# Mutating a nanobody against orotate phosphoribosyltransferase

The target is orotate phosphoribosyltransferase from the Terrabacteria group: METSVRLDDQAILQILKDTGAIRHGHFVLTSGRHSDTYVQCARVMESPRTTVDLAREAALRLPEDVRSSVDLVISPAVGGITFGFAMGYVLGVDFIFAERQAGVMTLRRSFEIPQEANVLVCEDVVTTGGSVKEVCDLVEDAGATVAGVVSIIDRKTDRKFDAPFFPLLGLEVASWTPEECELCAKGGKAESLGSRKLAK

The starting nanobody, numbered sequentially along its chain: QVQLQESGGGLVQAGGSLRLSCAASGSLSSFNRVGWYRQAPGKQRELVAHSYIDGLIFYADSVKGRFTISRDNAKNTVYLQMNSLKPEDTAVYYCNAMRGETLLGRVVYWGQGTQVTVSS

Structure prediction before any mutation:
């Protein structure tokens, strides 16, 4: 019935490495800084099975009162949608998402947050949590409560939201200016990934 | 309207076993989550076990390894097998079922409860 299978942090990290969601190397970030780590959780979510496995572990890690009280899952589009859907699936509740319209995070598609609902906010990667904060505000503006925030990765920066936060994996990533890059000093050459815009 | 009816409670000596049943008046497969709660005199109601339709199962730490939740969709019945019972397991046990509802978030149904008494 219940599998006794749990995913400890090392198993989660290995999944992220095997899928390519985390790559170690020498990278140029969109900020122009160099880093030894590249993060793209969309690679995990190519596999629905893997996404559901991570969602099951995230649900098992929630405090009992949070897990049992959730009425609805919401995510900011687009990065959080598939993980948020998987969380709704494993928790047996509905899932909706918010998206930007003219730069403003909003509910579209006739989605509604029920008044007095306990809502779980789900994201794939949290850095500062700006998008998460905007979704939390939408939840509260609807007269509902944010039961918590769940993510696959926490980049461990200063957070912009106050709700309880339950990441699966905390990840500290080294970064440098190009002039201070330790990997360049060792003779390496940084590569650009994710090519929306080339490095500054 | 769904009704839940528990049965199988009673008096048992410590170390013994009981099997609780919860019969649902509607299709059990329509519920995303079923479970058992308990309430001892003077205490708050606490979770014992949840079983989600996708196979996720949660047990309270106090019962893990001793209790097993299961369901039989053909019989529309939820079970709680309770082994190695202790006096602190004495409580009224309630069956619970939850269905996700888009406009309401979720709807939760409760049974009337069945008494379990574990004597030393």
């Amino acid at each position: 019935m219940e599998t006794s299978v749990r995913l400890d942090d090392q198993a989660i990290l290995q999944i992220l490495k095997d899928t390519g969601a985390i790559r170690h190397g020498h990278f140029v970030l969109t900020s122009g800084r160099h880093s030894d780590t590249y993060v793209q959780c969309a690679r995990v979510m190519e596999s629905p099975r893997t996404t559901v496995d991570l969602a099951r572990e995230a649900a098992l890690r929630l405090p009992e009162d949070v897990r049992s009280s959730v009425d609805l899952v919401i995510s900011p589009a687009v990065g959080g949608i598939t993980f948020g859907f998987a969380m709704g699936y494993v928790l047996g509740v509905d899932f909706i998402f918010a998206e930007r319209q003219a730069g403003v995070m909003t509910l579209r598609r006739s989605f509604e947050i029920p008044q007095e609902a306990n809502v779980l906010v789900c994201e794939d990667v949290v850095t500062t949590g700006g998008s998460v904060k905007e979704v939390c505000d939408l939840v509260e503006d609807a007269g509902a409560t944010v039961a918590g925030v769940v993510s696959i990765i926490d980049r461990k920066t200063d957070r912009k939201f106050d709700a309880p936060f339950f990441p699966l994996l905390g990840l500290e990533v080294a970064s440098w200016t190009p002039e201070e890059c330790e990997l360049c000093a060792k003779g390496g050459k940084a590569e650009s990934l994710g090519s929306r815009k080339l490095a500054k | 309207q769904v009704q839940l009816q528990e049965s199988g409670g009673g008096l048992v000596q410590a170390g013994g076993s009981l099997r609780l049943s919860c019969a649902a008046s509607g299709s059990l497969s329509s519920f995303n989550r079923v479970g058992w709660y308990r309430q001892a005199p003077g205490k708050q109601r606490e979770l014992v076990a949840h079983s989600y339709i996708d196979g996720l199962i949660f047990y309270a730490d106090s019962v893990k390894g001793r209790f097993t939740i299961s369901r039989d969709n053909a019989k529309n019945t939820v079970y709680l097998q309770m082994n190695s019972l202790k006096p602190e397991d004495t409580a009224v046990y309630y069956c619970n079922a939850m269905r996700g509802e888009t406009l309401l978030g979720r709807v939760v149904y409760w049974g009337q409860g069945t008494q379990v008494t574990v004597s030393s």

All structures and outcomes here are computed, not measured by experiment.

## Trial 1: Y52V, F58L, T102W, G105T

With these mutations, predicted binding falls sharply. In CDR2, Y52 originally hydrogen-bonds to target R67 and rests on target L91, while F58 lies against the same arginine. In CDR3, T102 hydrogen-bonds to target D94, and G105 grazes the surface. The variant cannot be placed reliably, and no single mutation can be blamed.

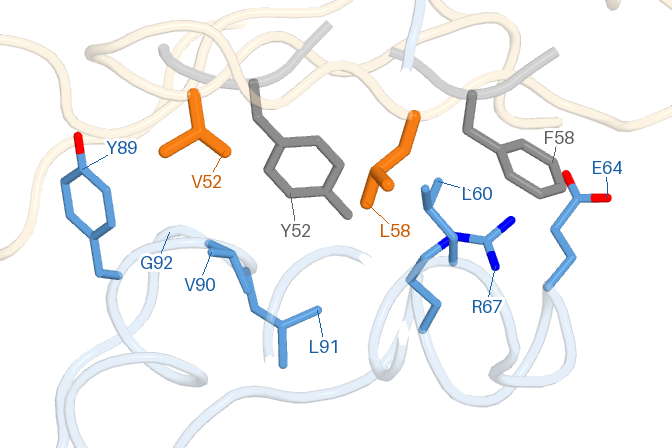
Y52V and F58L near target R67 and L91, with old side chains gray, new ones orange and target residues blue. Each close-up shows one of several predicted models, with close polar atoms joined by dashes; the text counts only contacts that most of the models share.

## Trial 2: I57V, R106N

Computationally, this pair binds far less favorably than the best design so far, still the starting sequence. I57 in CDR2 contacts target E2, and R106 in CDR3 forms a salt bridge with target D71. Neutral asparagine cannot replace that charge, a possible cause, though no dependable pose emerges.

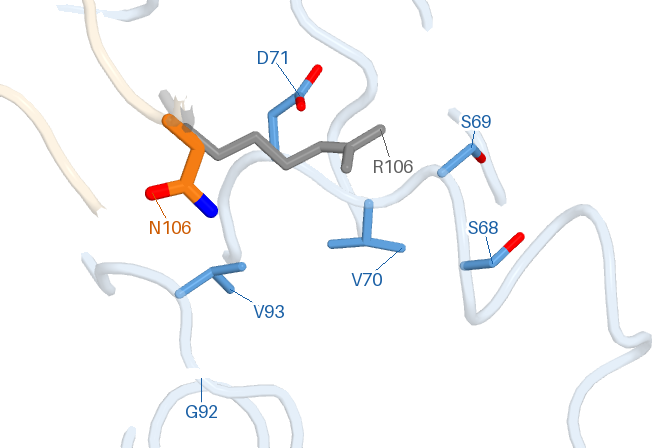
R106N near target S69 and D71, with the variant overlaid on the earlier pose.

## Trial 3: L56V

L56V is predicted to underperform the best design so far by a wide margin. This CDR2 leucine leans on L60 in a target helix. The variant's placement is uncertain, but shorter, beta-branched valine probably fits that hydrophobic surface less well.

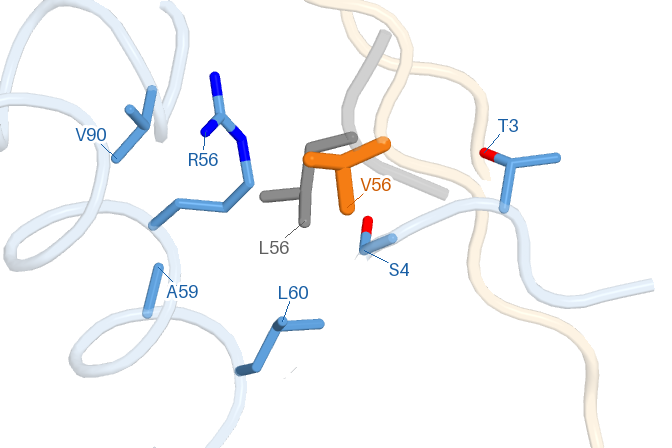
L56V beside target A59, L60 and V90.

## Trial 4: D54Q

Predicted binding goes down with D54Q. In CDR2, D54 contacts target Y89 and holds target R56 through a salt bridge and a backbone hydrogen bond. Glutamine is neutral and longer, and without a trustworthy pose we cannot tell which difference matters.

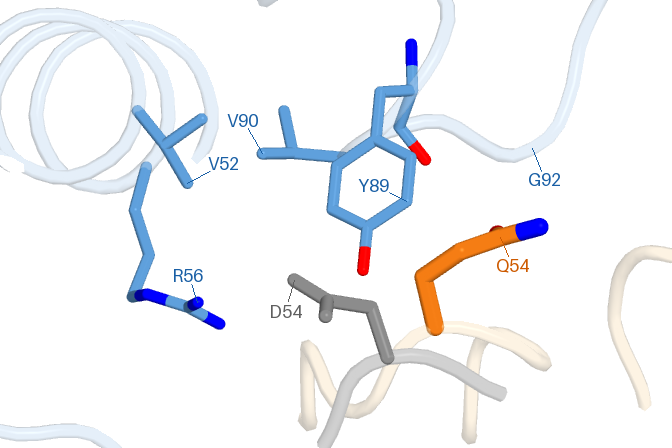
D54Q near target R56 and Y89.

## Trial 5: H50Y, I57V, L104P, G105E

The modelled variant binds much less favorably than the best design so far. H50 in CDR2 hydrogen-bonds to target R67, I57 meets target E2, and CDR3 residues L104 and G105 skim target P114. No clear binding mode results, leaving the cause unresolved.

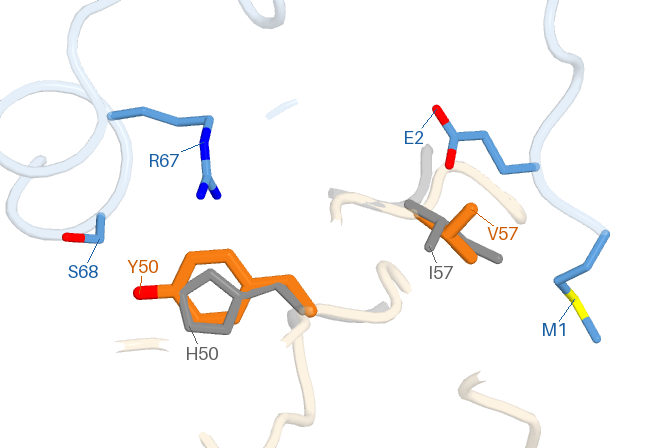
H50Y and I57V near target R67 and E2, with the variant overlaid on the earlier pose.

## Trial 6: I57H

I57H roughly matches the best design so far in predicted binding and is not kept. Histidine preserves the contact with target E2 and adds a hydrogen bond to its backbone. This position apparently tolerates a polar ring without profiting from it.

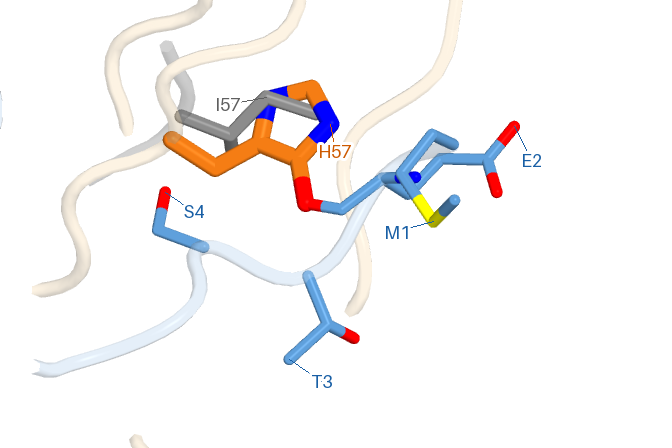
I57H beside target residues M1 to S4.

## Trial 7: G55S

Predicted binding drops with G55S. This CDR2 glycine only brushes target E2 and R56, and the variant has no reliable pose. The contacts explain little; perhaps the loop needs glycine's backbone freedom.

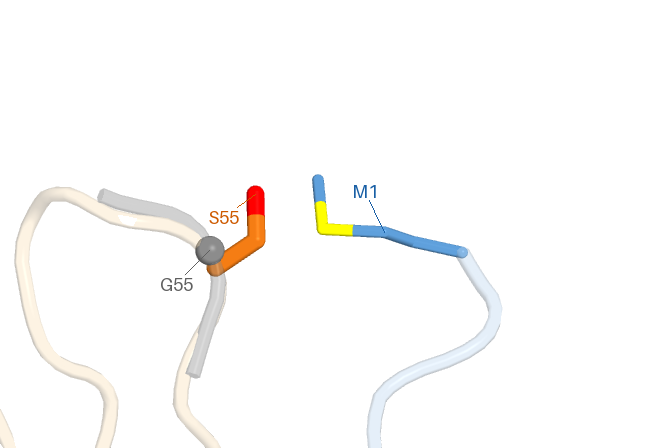
G55S near target M1.

## Trial 8: L56V, T102R

Computationally, this pair binds less favorably than the best design so far. It shortens the leucine on target L60 and replaces the threonine bonded to target D94. The pose is uncertain, but L56V already fails alone, so the arginine need not be at fault.

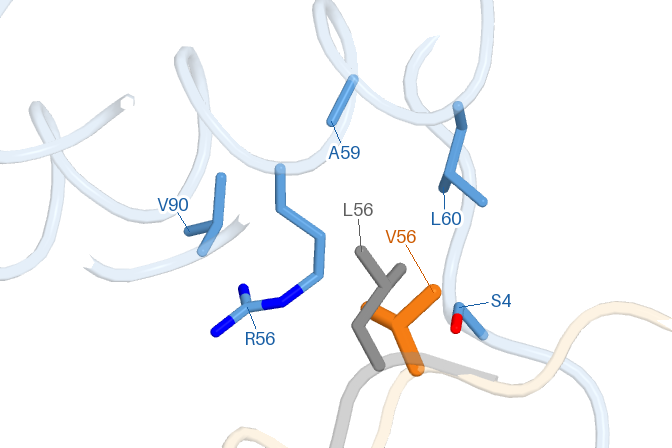
L56V near target R56, A59 and L60.

## Trial 9: Y52G

Y52G is predicted to fall far short of the best design so far. Glycine removes both the hydroxyl that can bond to target R67 and the ring against target L91, and no convincing pose remains. The tyrosine seems to be an anchor, though added loop flexibility could also hurt.

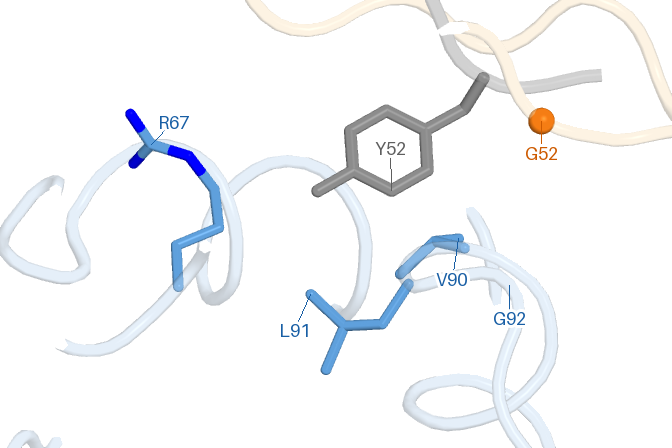
Y52G beside target R67 and L91.

## Trial 10: D54G, G100R

Predicted binding goes up with this pair, which becomes the best design so far. In CDR3, G100 hardly reached target G92, whereas R100 forms a salt bridge with target D71 and hydrogen-bonds to the target's V70 backbone. G54 gives up the bonds to target R56.

The pose also shifts. Binder R33 escapes the like charge of target R67, although binder K64 approaches target R6. Binder N32 gains a hydrogen bond to the target's G92 backbone, L56 reaches target A59, and H50 loses its bond to target R67. The new salt bridge plausibly helps, but neither mutation is tested alone.

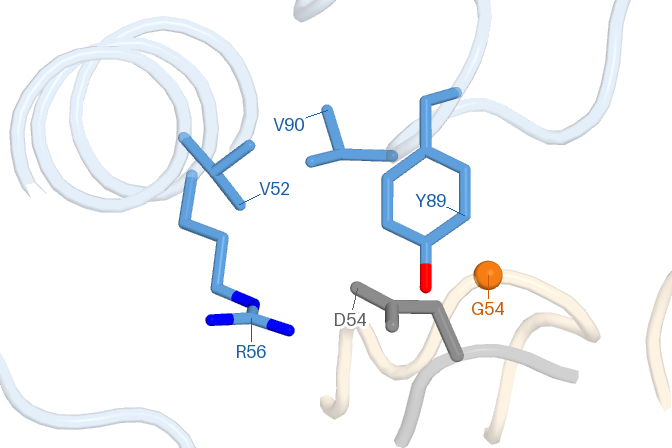
D54G near target R56 and Y89.

## Trial 11: Y52N, G54I, I57T, R100N

Computationally, these mutations bind far less favorably than the best design so far. They remove the ring on target L91 and the charge paired with target D71, add bulk near target Y89, and shrink the side chain on target E2. With no credible pose, their effects cannot be separated.

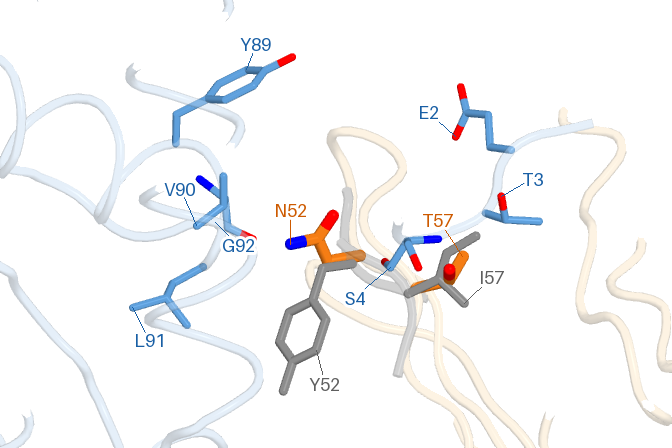
Y52N and I57T near target L91 and E2, with the variant overlaid on the earlier pose.

## Trial 12: F58D, E101I, T102R, L104G

This set is predicted to outperform the best design so far, and all four mutations carry forward. F58 lay against target L60 and R67; D58 leaves the leucine but forms a salt bridge with the arginine. In CDR3, positions 101 and 102 have no lasting target contact before or after, and G104 loses most of leucine's packing on target D71, P114 and A117. Binder R100 now packs on target D71 and moves its hydrogen bond to that residue's backbone. Charge pairing is a reasonable explanation, though the credit is shared.

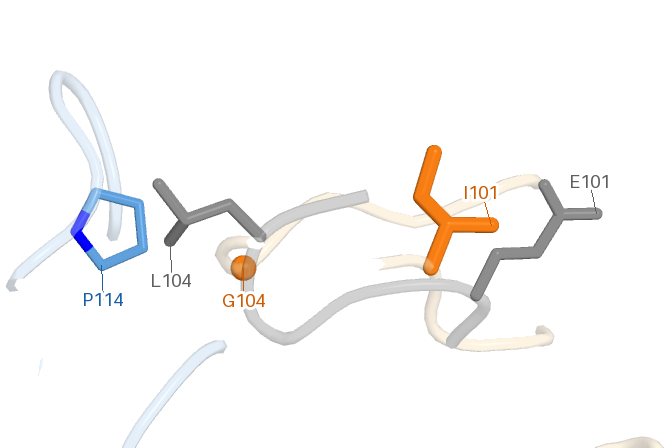
L104G and E101I with target P114, the old binder overlaid on the new pose.

## Trial 13: N32A, Y59N, G104Y, R106N

Predicted binding falls steeply with these mutations. In CDR1, A32 still touches target G92 but loses the hydrogen bond to its backbone. In CDR2, Y59 bonded to the target's E2 backbone and rested on target T3, which N59 merely grazes. Y104 finds no steady partner. N106 trades the salt bridge with target D71 and bonds to the target's S68–V70 backbone for a hydrogen bond to D71. The polar losses probably add up.

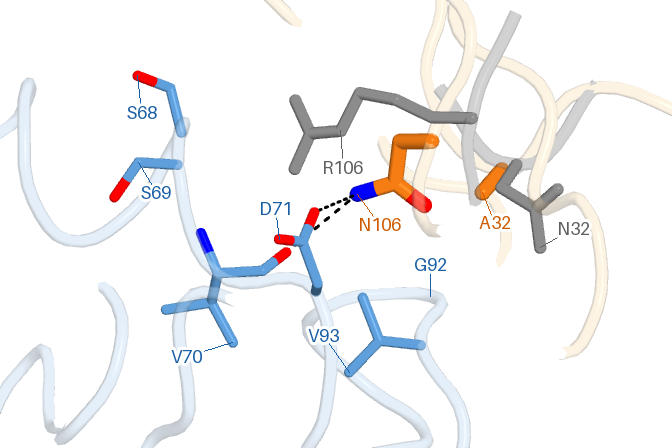
R106N and N32A near target D71 and G92.

## Trial 14: G55A, I57L, Y59N, G104S

The modelled variant binds much less favorably than the best design so far. A55 gains contacts with target M1 and R56, S104 meets target D71, and L57 keeps isoleucine's contact with target E2 and backbone bond to target S4. N59, however, loses the tyrosine's hold on target E2 and T3. That loss or strain at position 55 could outweigh the added contacts.

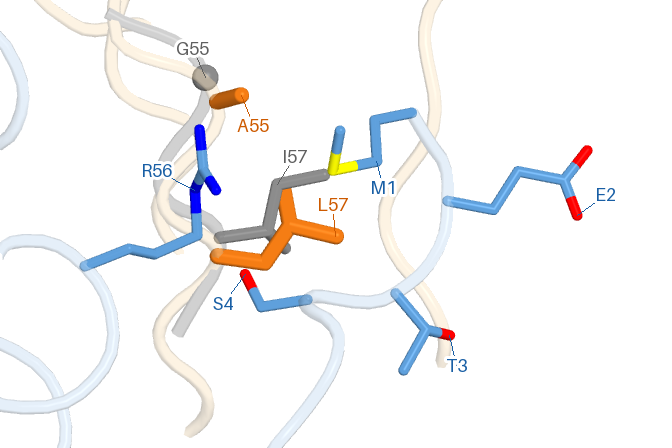
I57L and G55A beside target M1 to S4 and R56.

## Trial 15: G54N

G54N is predicted to outperform the best design so far and is kept. Glycine only skimmed target R56, Y89 and V90, whereas asparagine packs on Y89 and hydrogen-bonds to its backbone. This lone mutation earns the credit. Since glutamine fared poorly in the starting design, a short amide may suit the site better than a long one.

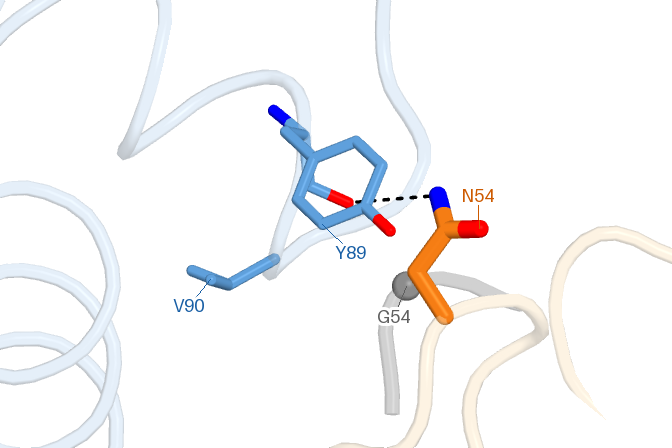
G54N beside target Y89 and V90.

## Trial 16: L56V, M98V

Predicted binding goes down with this pair. L56 touched target R56, A59 and L60, while V56 reaches target L60 and V90. Position 98 in CDR3 makes no steady target contact either way. Binder Y52 gains contact with target R67 and binder K64 leaves target R6, evidently without compensating. As before, leucine appears to fit better.

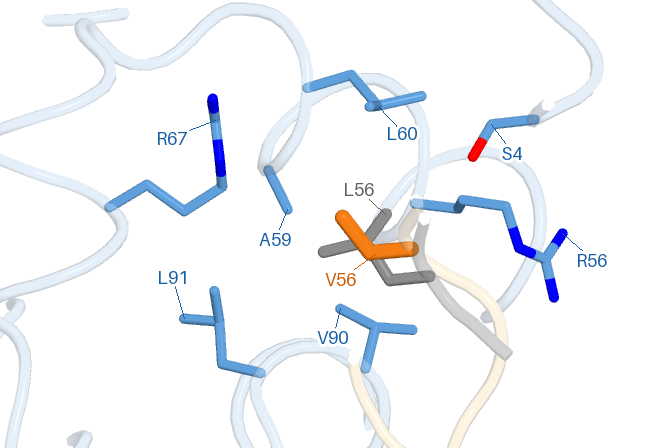
L56V among target R56, A59, L60 and V90.

## Trial 17: I53T, Y59Q

Computationally, this pair binds far less favorably than the best design so far. In CDR2, I53 lightly touched target G92, and Y59 grazed target E2 and T3; neither replacement keeps a steady contact. Such small losses do not explain the drop, so these residues may support the loop's shape.

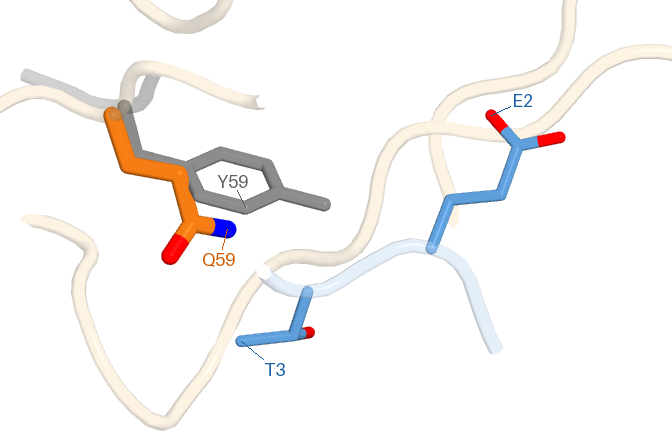
Y59Q near target E2 and T3.

## What this target wants from a binder

The best design overall comes from trial 15 and carries D54N, F58D, G100R, E101I, T102R and L104G. It has a confidently modelled interface and is predicted to bind far better than the start.

Its sequence: QVQLQESGGGLVQAGGSLRLSCAASGSLSSFNRVGWYRQAPGKQRELVAHSYINGLIDYADSVKGRFTISRDNAKNTVYLQMNSLKPEDTAVYYCNAMRRIRLGGRVVYWGQGTQVTVSS

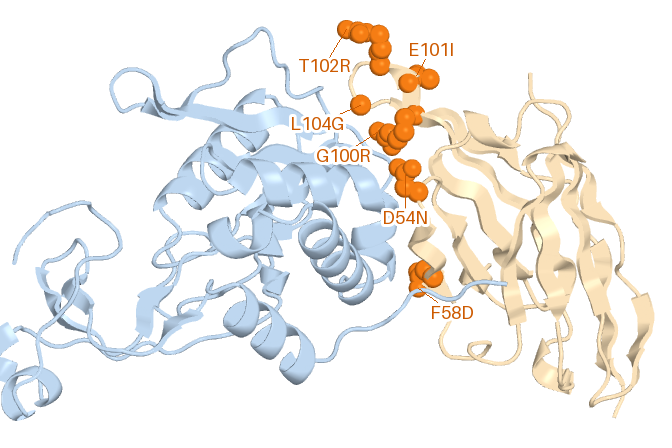
The final complex, with the target pale blue, the binder pale orange and side chains that differ from the start as orange spheres.

The predictions favor a CDR2 with tyrosine at 52 against target L91, leucine at 56 on target R56, A59 and L60, and asparagine at 54 bonding to the target's Y89 backbone. Position 57 accepts isoleucine or histidine beside target E2. Binder N32 and R33 add hydrogen bonds to the target backbone, and framework L47 rests on target E64.

They also favor complementary charges: aspartate at binder position 58 for target R67, and arginines at 100 and 106 for target D71, although none of these is tested alone.

The predictions argue against stripping Y52, shortening L56, adding a side chain at G55 or placing glutamine at 54. Replacing Y59 or removing either D71-facing arginine also looks risky, on the weaker evidence of combined mutations.